Substitutions in a minibinder against a Pseudomonas conjugative element protein

This site asks one small protein to cover hydrophobic helix surfaces, pair with a strand edge and accommodate both acidic and basic side chains. The target is a TIGR03757 family integrating conjugative element protein from Pseudomonas, and the binder has 67 residues. All structures and binding outcomes here are computed, with no measurements behind them.

Target sequence: MFNPLPPSWRAVPLLVVALATGTAHAETWAITDSAHPLTSVPADVRVIKLDDQQRIEEQLSRELPPNPHQAALAARRLMSTPAGAALMQQLATAQQGNADAWSVGVSKVPAVVVDRRYVVYGQPDVATAMQTINRARGQ

Starting binder: SLEVLSRALDALAPTPKSARLRRLYSRIARAVEERVDRDVEVKDLRNPRQREGVPEIDREARAALAA

Computed backbone of the complex, before any changes:
């Protein structure tokens, strides 16, 4: 049996790292778009709206000149304003939501996904969809 | 127009890959939005037989992510 000994005569401070081992909570995503509103959405559910990226891009497009080079320069200047920076952050968030929906394998809306695995399609009432998944899992 | 904005955002992208991913995720989102399920269905996405996918885009997306 291999049993390593401390190599030093000097006291080495023992760093005790207490890891919190809590019960994992179910992760729930509700994935939809503006044409299919959700109801009964619990506060801890992450809502992903697939048309948010396009909506934000349309808003930005209305504020830019038609030439792409001049539009890139104007977009850069807009990013230096608080409102423009907030829109660009919302765009990045919307893009990540679209990536996440695709990565878990959602293919239609509305969708409620639990633990990146179980999905209920066709139920816009999120609390009801979660109950349906819980019953299917025996929970 | 959205085309002009898209070209402007491509010019601002830190890499060509990031520009491709932005455009890809927008296309995926639109493809998923067009598929609306009116009947309640329960699926296990870890079961490959129950994942429907978006076949026209899935091959392109895997190539773009691997690059």
């Amino acid at each position: 049996m291999f049993n390593p000994l401390p190599p030093s005569w000097r006291a080495v401070p023992l760093l005790v790292v207490a890891l919190a081992t809590g019960t994992a909570h179910a992760e729930t995503w509700a994935i939809t778009d503006s044409a299919h509103p959700l109801t009964s959405v619990p506060a801890d559910v992450r809502v992903i709206k697939l048309d948010d990226q396009q909506r934000i891009e349309e808003q930005l497009s209305r504020e830019l000149p038609p030439n792409p080079h001049q539009a890139a320069l104007a977009a850069r200047r807009l990013m230096s304003t608080p409102a423009g920076a907030a829109l660009m952050q919302q765009l990045a968030t919307a893009q990540q939501g679209n990536a996440d929906a695709w990565s878990v394998g959602v293919s239609k809306v509305p969708a409620v996904v639990v633990d990146r695995r179980y999905v209920v399609y066709g139920q816009p009432d999120v609390a009801t969809a979660m109950q349906t998944i819980n019953r299917a899992r025996g929970q | 127009s959205l085309e002009v904005l898209s070209r402007a955002l491509d010019a601002l992208a830190p890499t060509p890959k990031s520009a491709r991913l932005r455009r890809l995720y927008s296309r995926i989102a639109r493809a998923v939005e067009e598929r609306v399920d009116r009947d309640v269905e329960v699926k296990d996405l870890r079961n490959p037989r129950q994942r429907e996918g978006v076949p026209e885009i899935d091959r392109e997306a895997r190539a773009a992510l691997a690059a």

Each variant is made from, and compared with, the best design so far, called the parent. Substitutions always refer to the binder.

1. L45A+E52K+L65M. Binder loop residue Leu45 rests on target Arg117 and Val119, Glu52 forms a salt bridge with target Lys108, and Leu65 in helix 3 touches target Trp102. The combination is a predicted loss for binding and is dropped. Met65 still meets the tryptophan, but Ala45 loses the valine and Lys52 has no lasting partner. The broken salt bridge may contribute, though no substitution is tested alone.

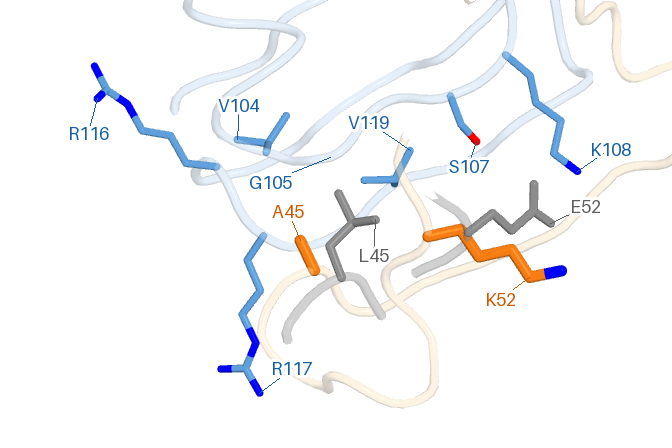
L45A and E52K near target Lys108, Arg117 and Val119, with old side chains gray, new ones orange and target residues blue. Dashes in these pictures mark polar contacts in a single prediction; the description keeps to bonds found in a majority of the models.

2. I28Y. Ile28, in binder helix 2, lies against target Trp102. With I28Y, predicted affinity increases, and this variant becomes the parent. Tyr28 contacts target Ala101 and Trp102 and hydrogen bonds to the backbone of both, and of target Val106. Tyrosine probably suits this spot because its ring preserves the packing while its hydroxyl reaches polar groups that isoleucine cannot engage.

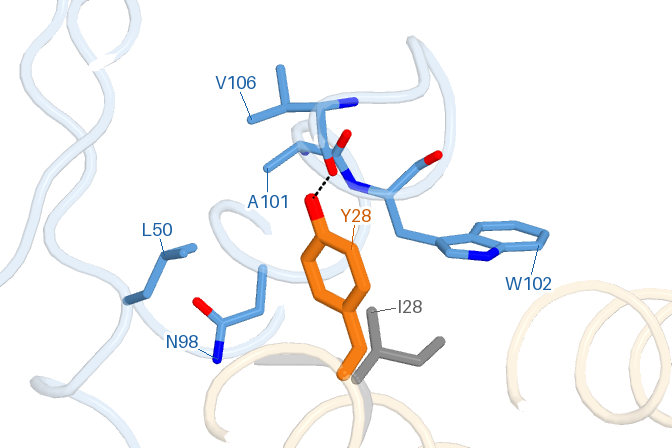
I28Y with target Ala101, Trp102 and Val106.

3. K43L. Lys43, on the binder strand, pairs its backbone with target Val119 and leans on that residue and target Tyr121. My prediction is that K43L greatly weakens binding, so the parent stays. Leu43 keeps the backbone bond but no longer packs against the valine, and binder Glu41 loses its salt bridge to target Lys108 and its backbone bond to target Tyr121. The cost may come from loosened strand pairing in this model more than from leucine itself.

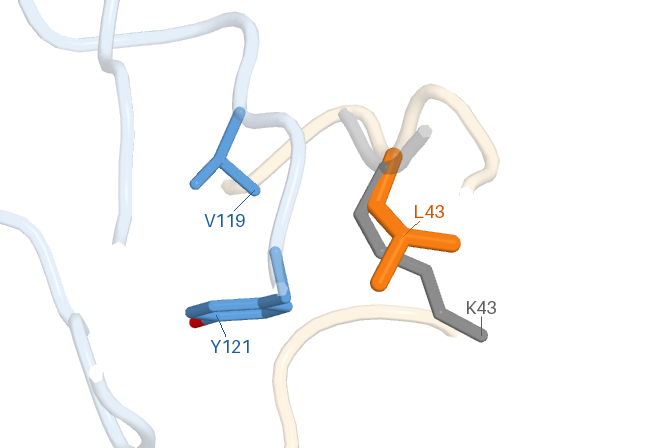
K43L beside target Val119 and Tyr121.

4. Y25F. Tyr25, in binder helix 2, sits against target Ala99 and Trp102. Y25F is a computed gain for binding and is carried forward. Phe25 touches the same pair, while binder helix 1 adds contacts with target Pro68 and Ala72, and hydrogen bonds to target Gln53 and Gln54 disappear. The hydroxyl seems dispensable, but the contacts do not clearly explain the gain.

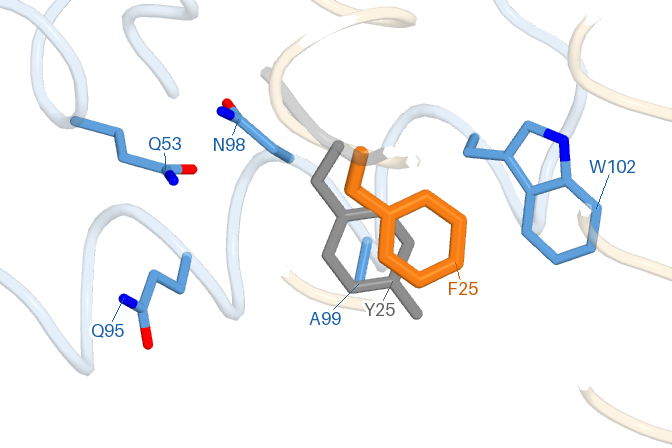
Y25F with target Gln95, Ala99 and Trp102.

5. A11D. Ala11, in binder helix 1, only grazes target Ala72 and Arg76. In the event of A11D, affinity is expected to stay put, and the parent is retained. Asp11 just brushes target Pro68 and Ala72, probably too far out on the rim for its charge to matter.

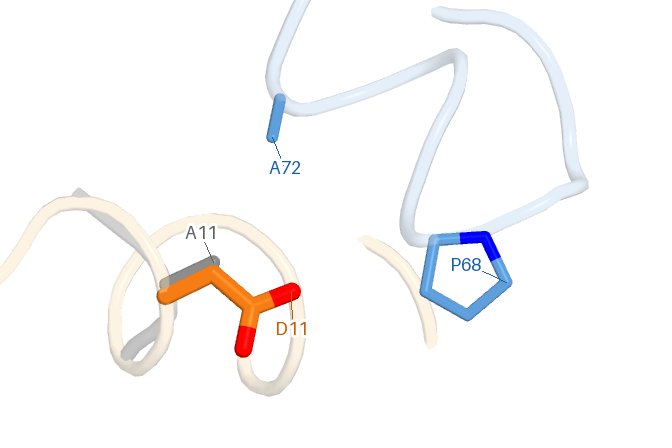
A11D near target Pro68 and Ala72.

6. L5M+F25Y+R51P. Leu5, in binder helix 1, contacts target Glu57, Leu60 and Ser61. Binder Phe25 meets target Ala99 and Trp102, and binder loop residue Arg51 hydrogen bonds to the backbone of target Ser103 and Val104. I expect this set to weaken binding sharply, and it is discarded. Met5 adds target Leu64 and Tyr25 keeps its partners, but Pro51 makes no stable contact and binder Lys43 loses its strand packing. Proline cannot donate hydrogen bonds and may reshape the loop, although its effect is not isolated.

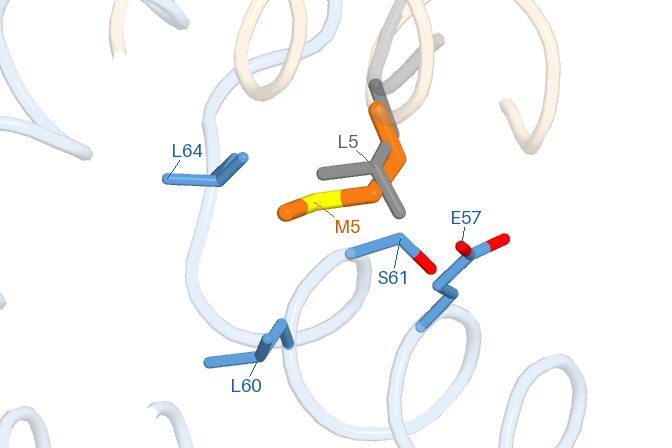
L5M with target Glu57, Leu60, Ser61 and Leu64.

7. L2V. Leu2, at the start of binder helix 1, lies across target Glu57 and Glu58. L2V is modelled as binding-neutral and is not kept. The shorter Val2 only skims target Ser61, which suggests that the original packing against the glutamates contributes little.

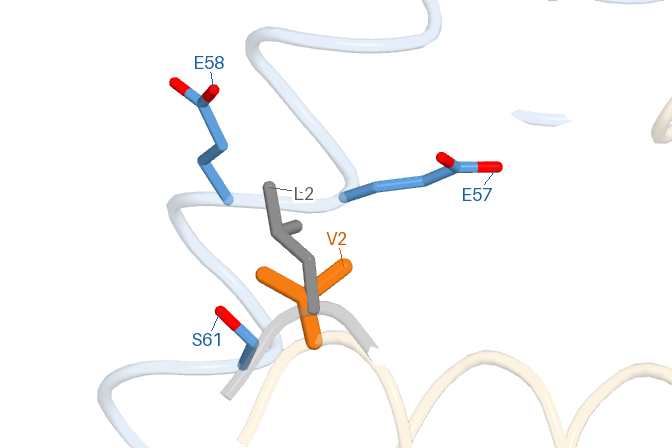
L2V near target Glu57, Glu58 and Ser61.

8. R22Y. Arg22, in binder helix 2, forms a salt bridge with target Glu57 and touches target Gln95. With R22Y, predicted affinity holds about level, so arginine stays. Tyr22 hydrogen bonds to target Gln53 and Glu57 and lies against both and Gln95, plausibly making up for the lost ion pair.

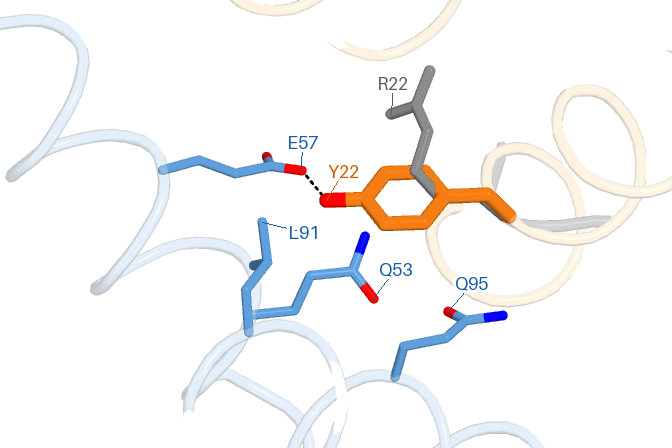
R22Y with target Gln53, Glu57 and Gln95.

9. L5A+E33R+D37A. Binder Leu5 touches target Glu57, Leu60 and Ser61. Glu33, in binder helix 2, sits near the like charges of target Asp33 and Asp51. Binder loop residue Asp37 contacts target Tyr121 and forms a salt bridge with target Lys108. My prediction is that the set strengthens binding, and all three substitutions enter the parent. Arg33 forms a salt bridge with target Asp33 and packs against target Leu50 and Asp51. Both alanines keep their neighbors, with backbone hydrogen bonds from Ala5 to target Ser61 and from Ala37 to target Val109, though the latter gives up the salt bridge. Turning repulsion into attraction is an appealing explanation, but the credit belongs to the set.

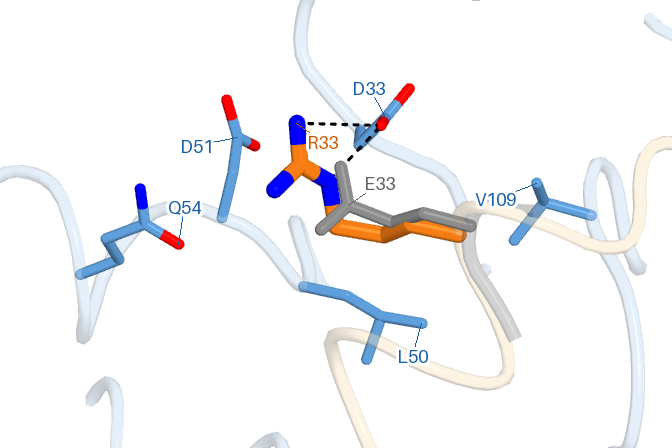
E33R with target Asp33, Leu50 and Asp51.

10. L45Q. Binder Leu45 rests on target Arg117 and Val119, pairing its backbone with the arginine's. L45Q is predicted to be binding-neutral and is left aside. Gln45 preserves these contacts and adds hydrogen bonds to the backbone of target Val104 and Gly105. These may only repay the cost of taking the amide out of water.

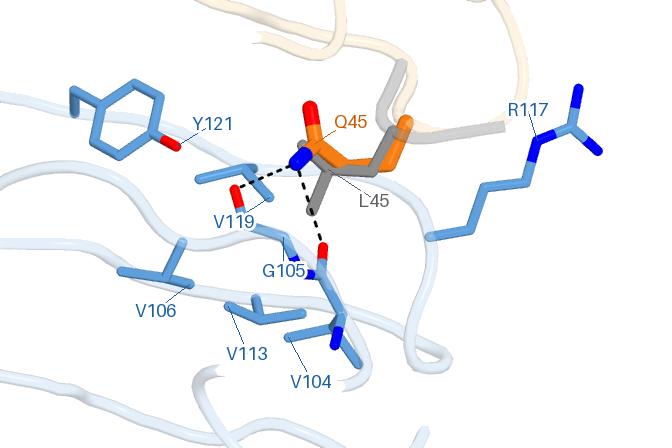
L45Q with target Val104, Gly105, Arg117 and Val119.

11. F25Y. The ring of binder Phe25 lies on target Ala99 and Trp102. In the event of F25Y, computed affinity stays about the same, and the parent keeps phenylalanine. Tyr25 has the same partners. The preference seen in variant 4 therefore appears to depend on the surrounding sequence.

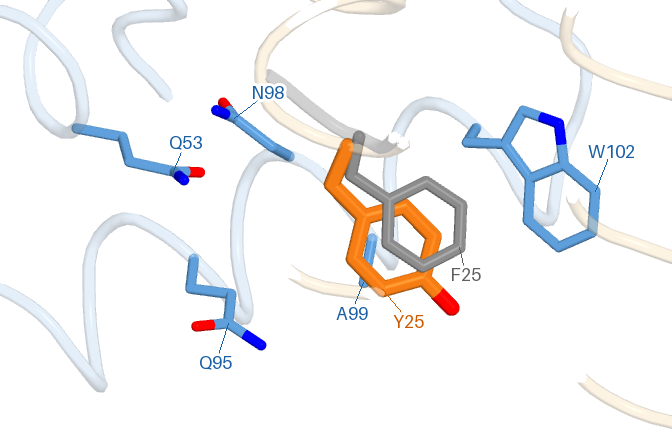
F25Y with target Gln95, Ala99 and Trp102.

12. A8I+D39S+L45W. Ala8, in binder helix 1, lightly touches target Leu64, Ala71, Ala72 and Ala75. Binder loop residue Asp39 skirts target Tyr121 and Gly122, while binder Leu45 contacts target Arg117 and Val119. I expect the combination to leave binding unchanged, and it is not adopted. Ile8 settles against target Ala71 and Ala75, and Ser39 remains peripheral. Trp45 adds target Gly105 and Tyr121, plus a hydrogen bond to the backbone of target Val104. Contacts lost by binder Val4 and Ala5 may offset the additions.

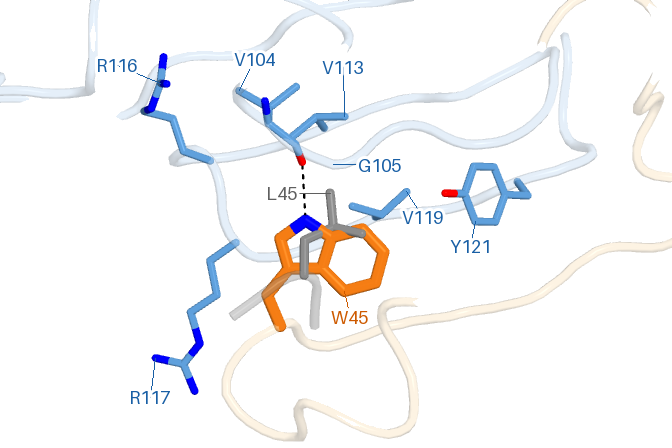
L45W with target Val104, Gly105, Arg117, Val119 and Tyr121.

13. K43L. In the current parent, binder Lys43 still touches target Val119 and Tyr121 and pairs with the valine's backbone. Here K43L is binding-neutral in the prediction, and lysine stays. Leu43 retains all those contacts and binder Glu41 keeps its own, although binder Glu52 loses its salt bridge. Together with variant 3, this suggests that leucine is tolerated when the strand pairing survives.

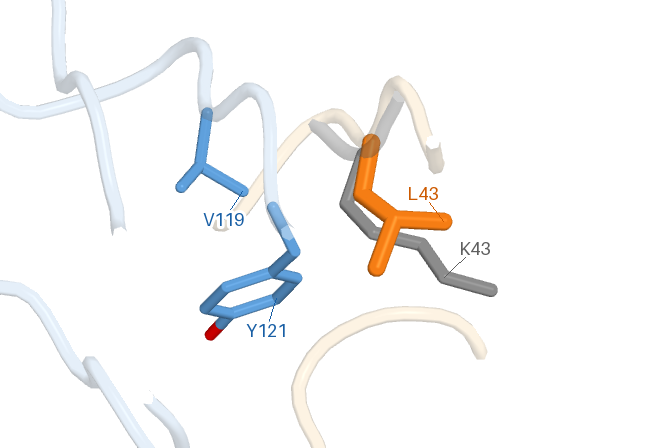
K43L with target Val119 and Tyr121.

14. R46E. Binder loop residue Arg46 lies against target Arg117, bringing two positive charges together. With R46E, affinity is expected to stay put, so the parent stands. Glu46 forms a salt bridge with that arginine, but water may screen this loop position enough that the sign of its charge matters little.

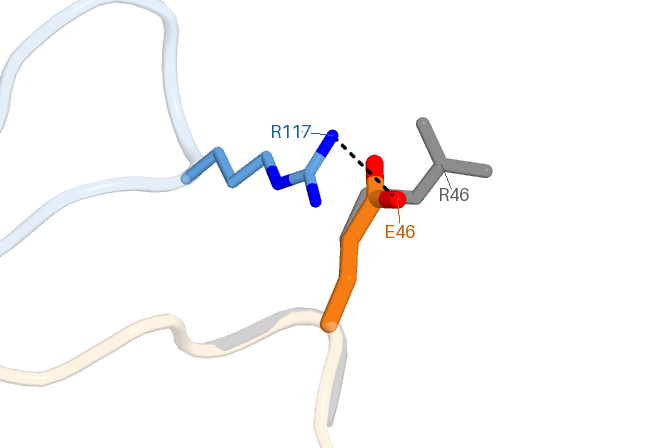
R46E beside target Arg117.

15. S1N+V32A+K43R. The binder's terminal Ser1 makes a backbone hydrogen bond to target Ser61. Val32, in binder helix 2, nestles among target Leu50, Val106, Ser107 and Lys108, and binder Lys43 lies on target Val119 and Tyr121. My prediction is that the set leaves binding unchanged, and it is not kept. Asn1 and Arg43 preserve the old contacts, while Ala32 hardly reaches the target. New contacts elsewhere, such as binder Ala29 with target Asn98, may compensate.

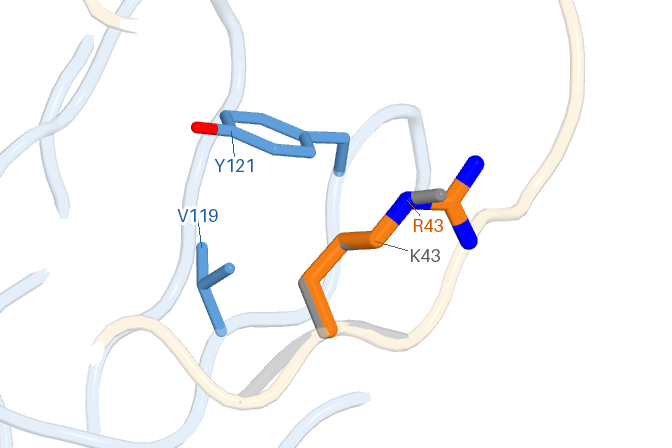
K43R with target Val119 and Tyr121.

16. S1Q. Binder Ser1 meets target Ser61 through a backbone hydrogen bond. S1Q is computed to be binding-neutral, and serine remains. Gln1 makes the same bond, which presumably needs no particular side chain.

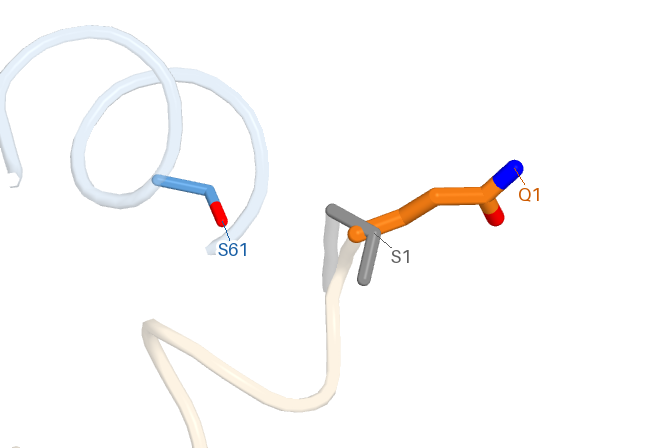
S1Q beside target Ser61.

17. S1H+S26Y+E52L. In the binder, Ser1 bonds to target Ser61, Ser26 in helix 2 grazes target Gln53, and Glu52 pairs with target Lys108. With these substitutions, predicted affinity is about the same, and the parent stays. Tyr26 spreads over target Gln53, Gln54 and Glu57, while His1 has no persistent contact and Leu52 only brushes target Ser107. Gains and losses may cancel, or each may be small.

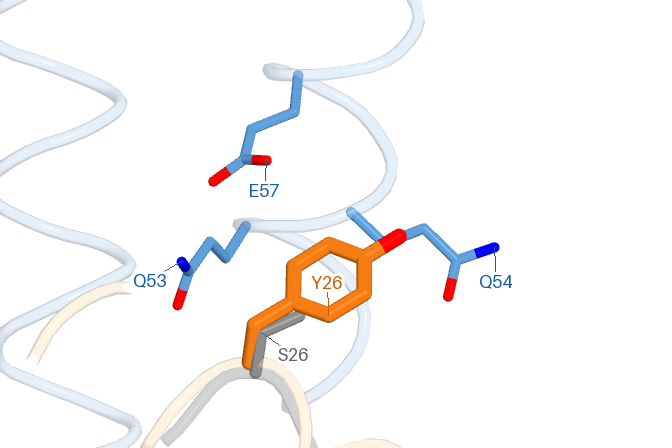
S26Y with target Gln53, Gln54 and Glu57.

18. K43R. Binder Lys43 runs along target Val119 and Tyr121, with a backbone bond to the valine. I expect K43R alone to leave binding unchanged, and it is not carried forward. Arg43 reproduces those contacts, probably because both residues offer a long aliphatic stem.

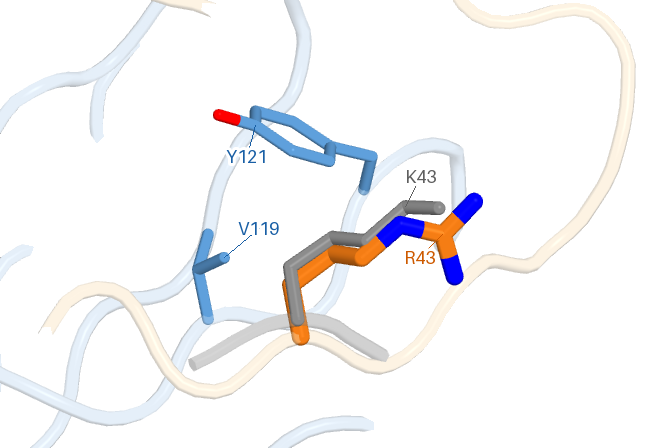
K43R beside target Val119 and Tyr121.

The best design overall is variant 9, which carries L5A+Y25F+I28Y+E33R+D37A. It is predicted to bind far better than the start, and its interface is modelled with confidence.

Final binder: SLEVASRALDALAPTPKSARLRRLFSRYARAVRERVARDVEVKDLRNPRQREGVPEIDREARAALAA

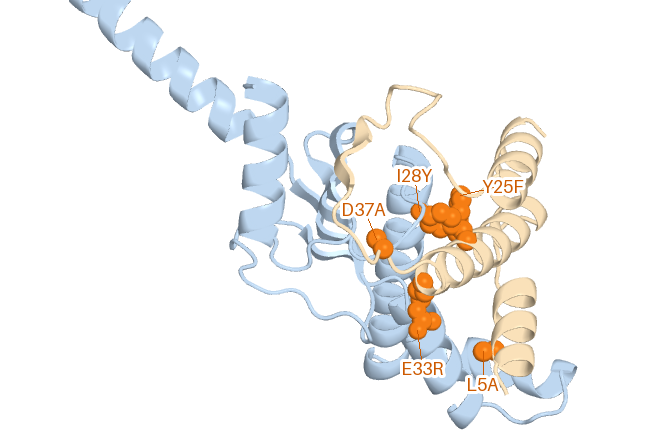
The whole final complex, with the target pale blue, the binder pale orange and side chains that differ from the start as orange spheres.

The predictions favor aromatic residues on binder helix 2 around target Trp102. The clearest case is tyrosine at position 28, which combines packing with hydrogen bonds to the target backbone. At position 25, phenylalanine matches or beats tyrosine. Arginine at binder position 33, facing target Asp33 and Asp51, is favored together with alanines at binder positions 5 and 37, though their separate contributions are unknown.

The models also favor keeping binder positions 41, 43 and 45 paired with the backbone of target Tyr121, Val119 and Arg117. In the final design, position 43 accepts lysine, arginine or leucine, and position 45 accepts leucine, glutamine or tryptophan. Changes at binder positions 1, 2, 11, 22 and 46 make little predicted difference, even when they add a salt bridge. The predictions argue against disturbing the strand pairing and, more tentatively because these are tested only in combinations, against proline at binder position 51 or alanine at 45 together with lysine at 52.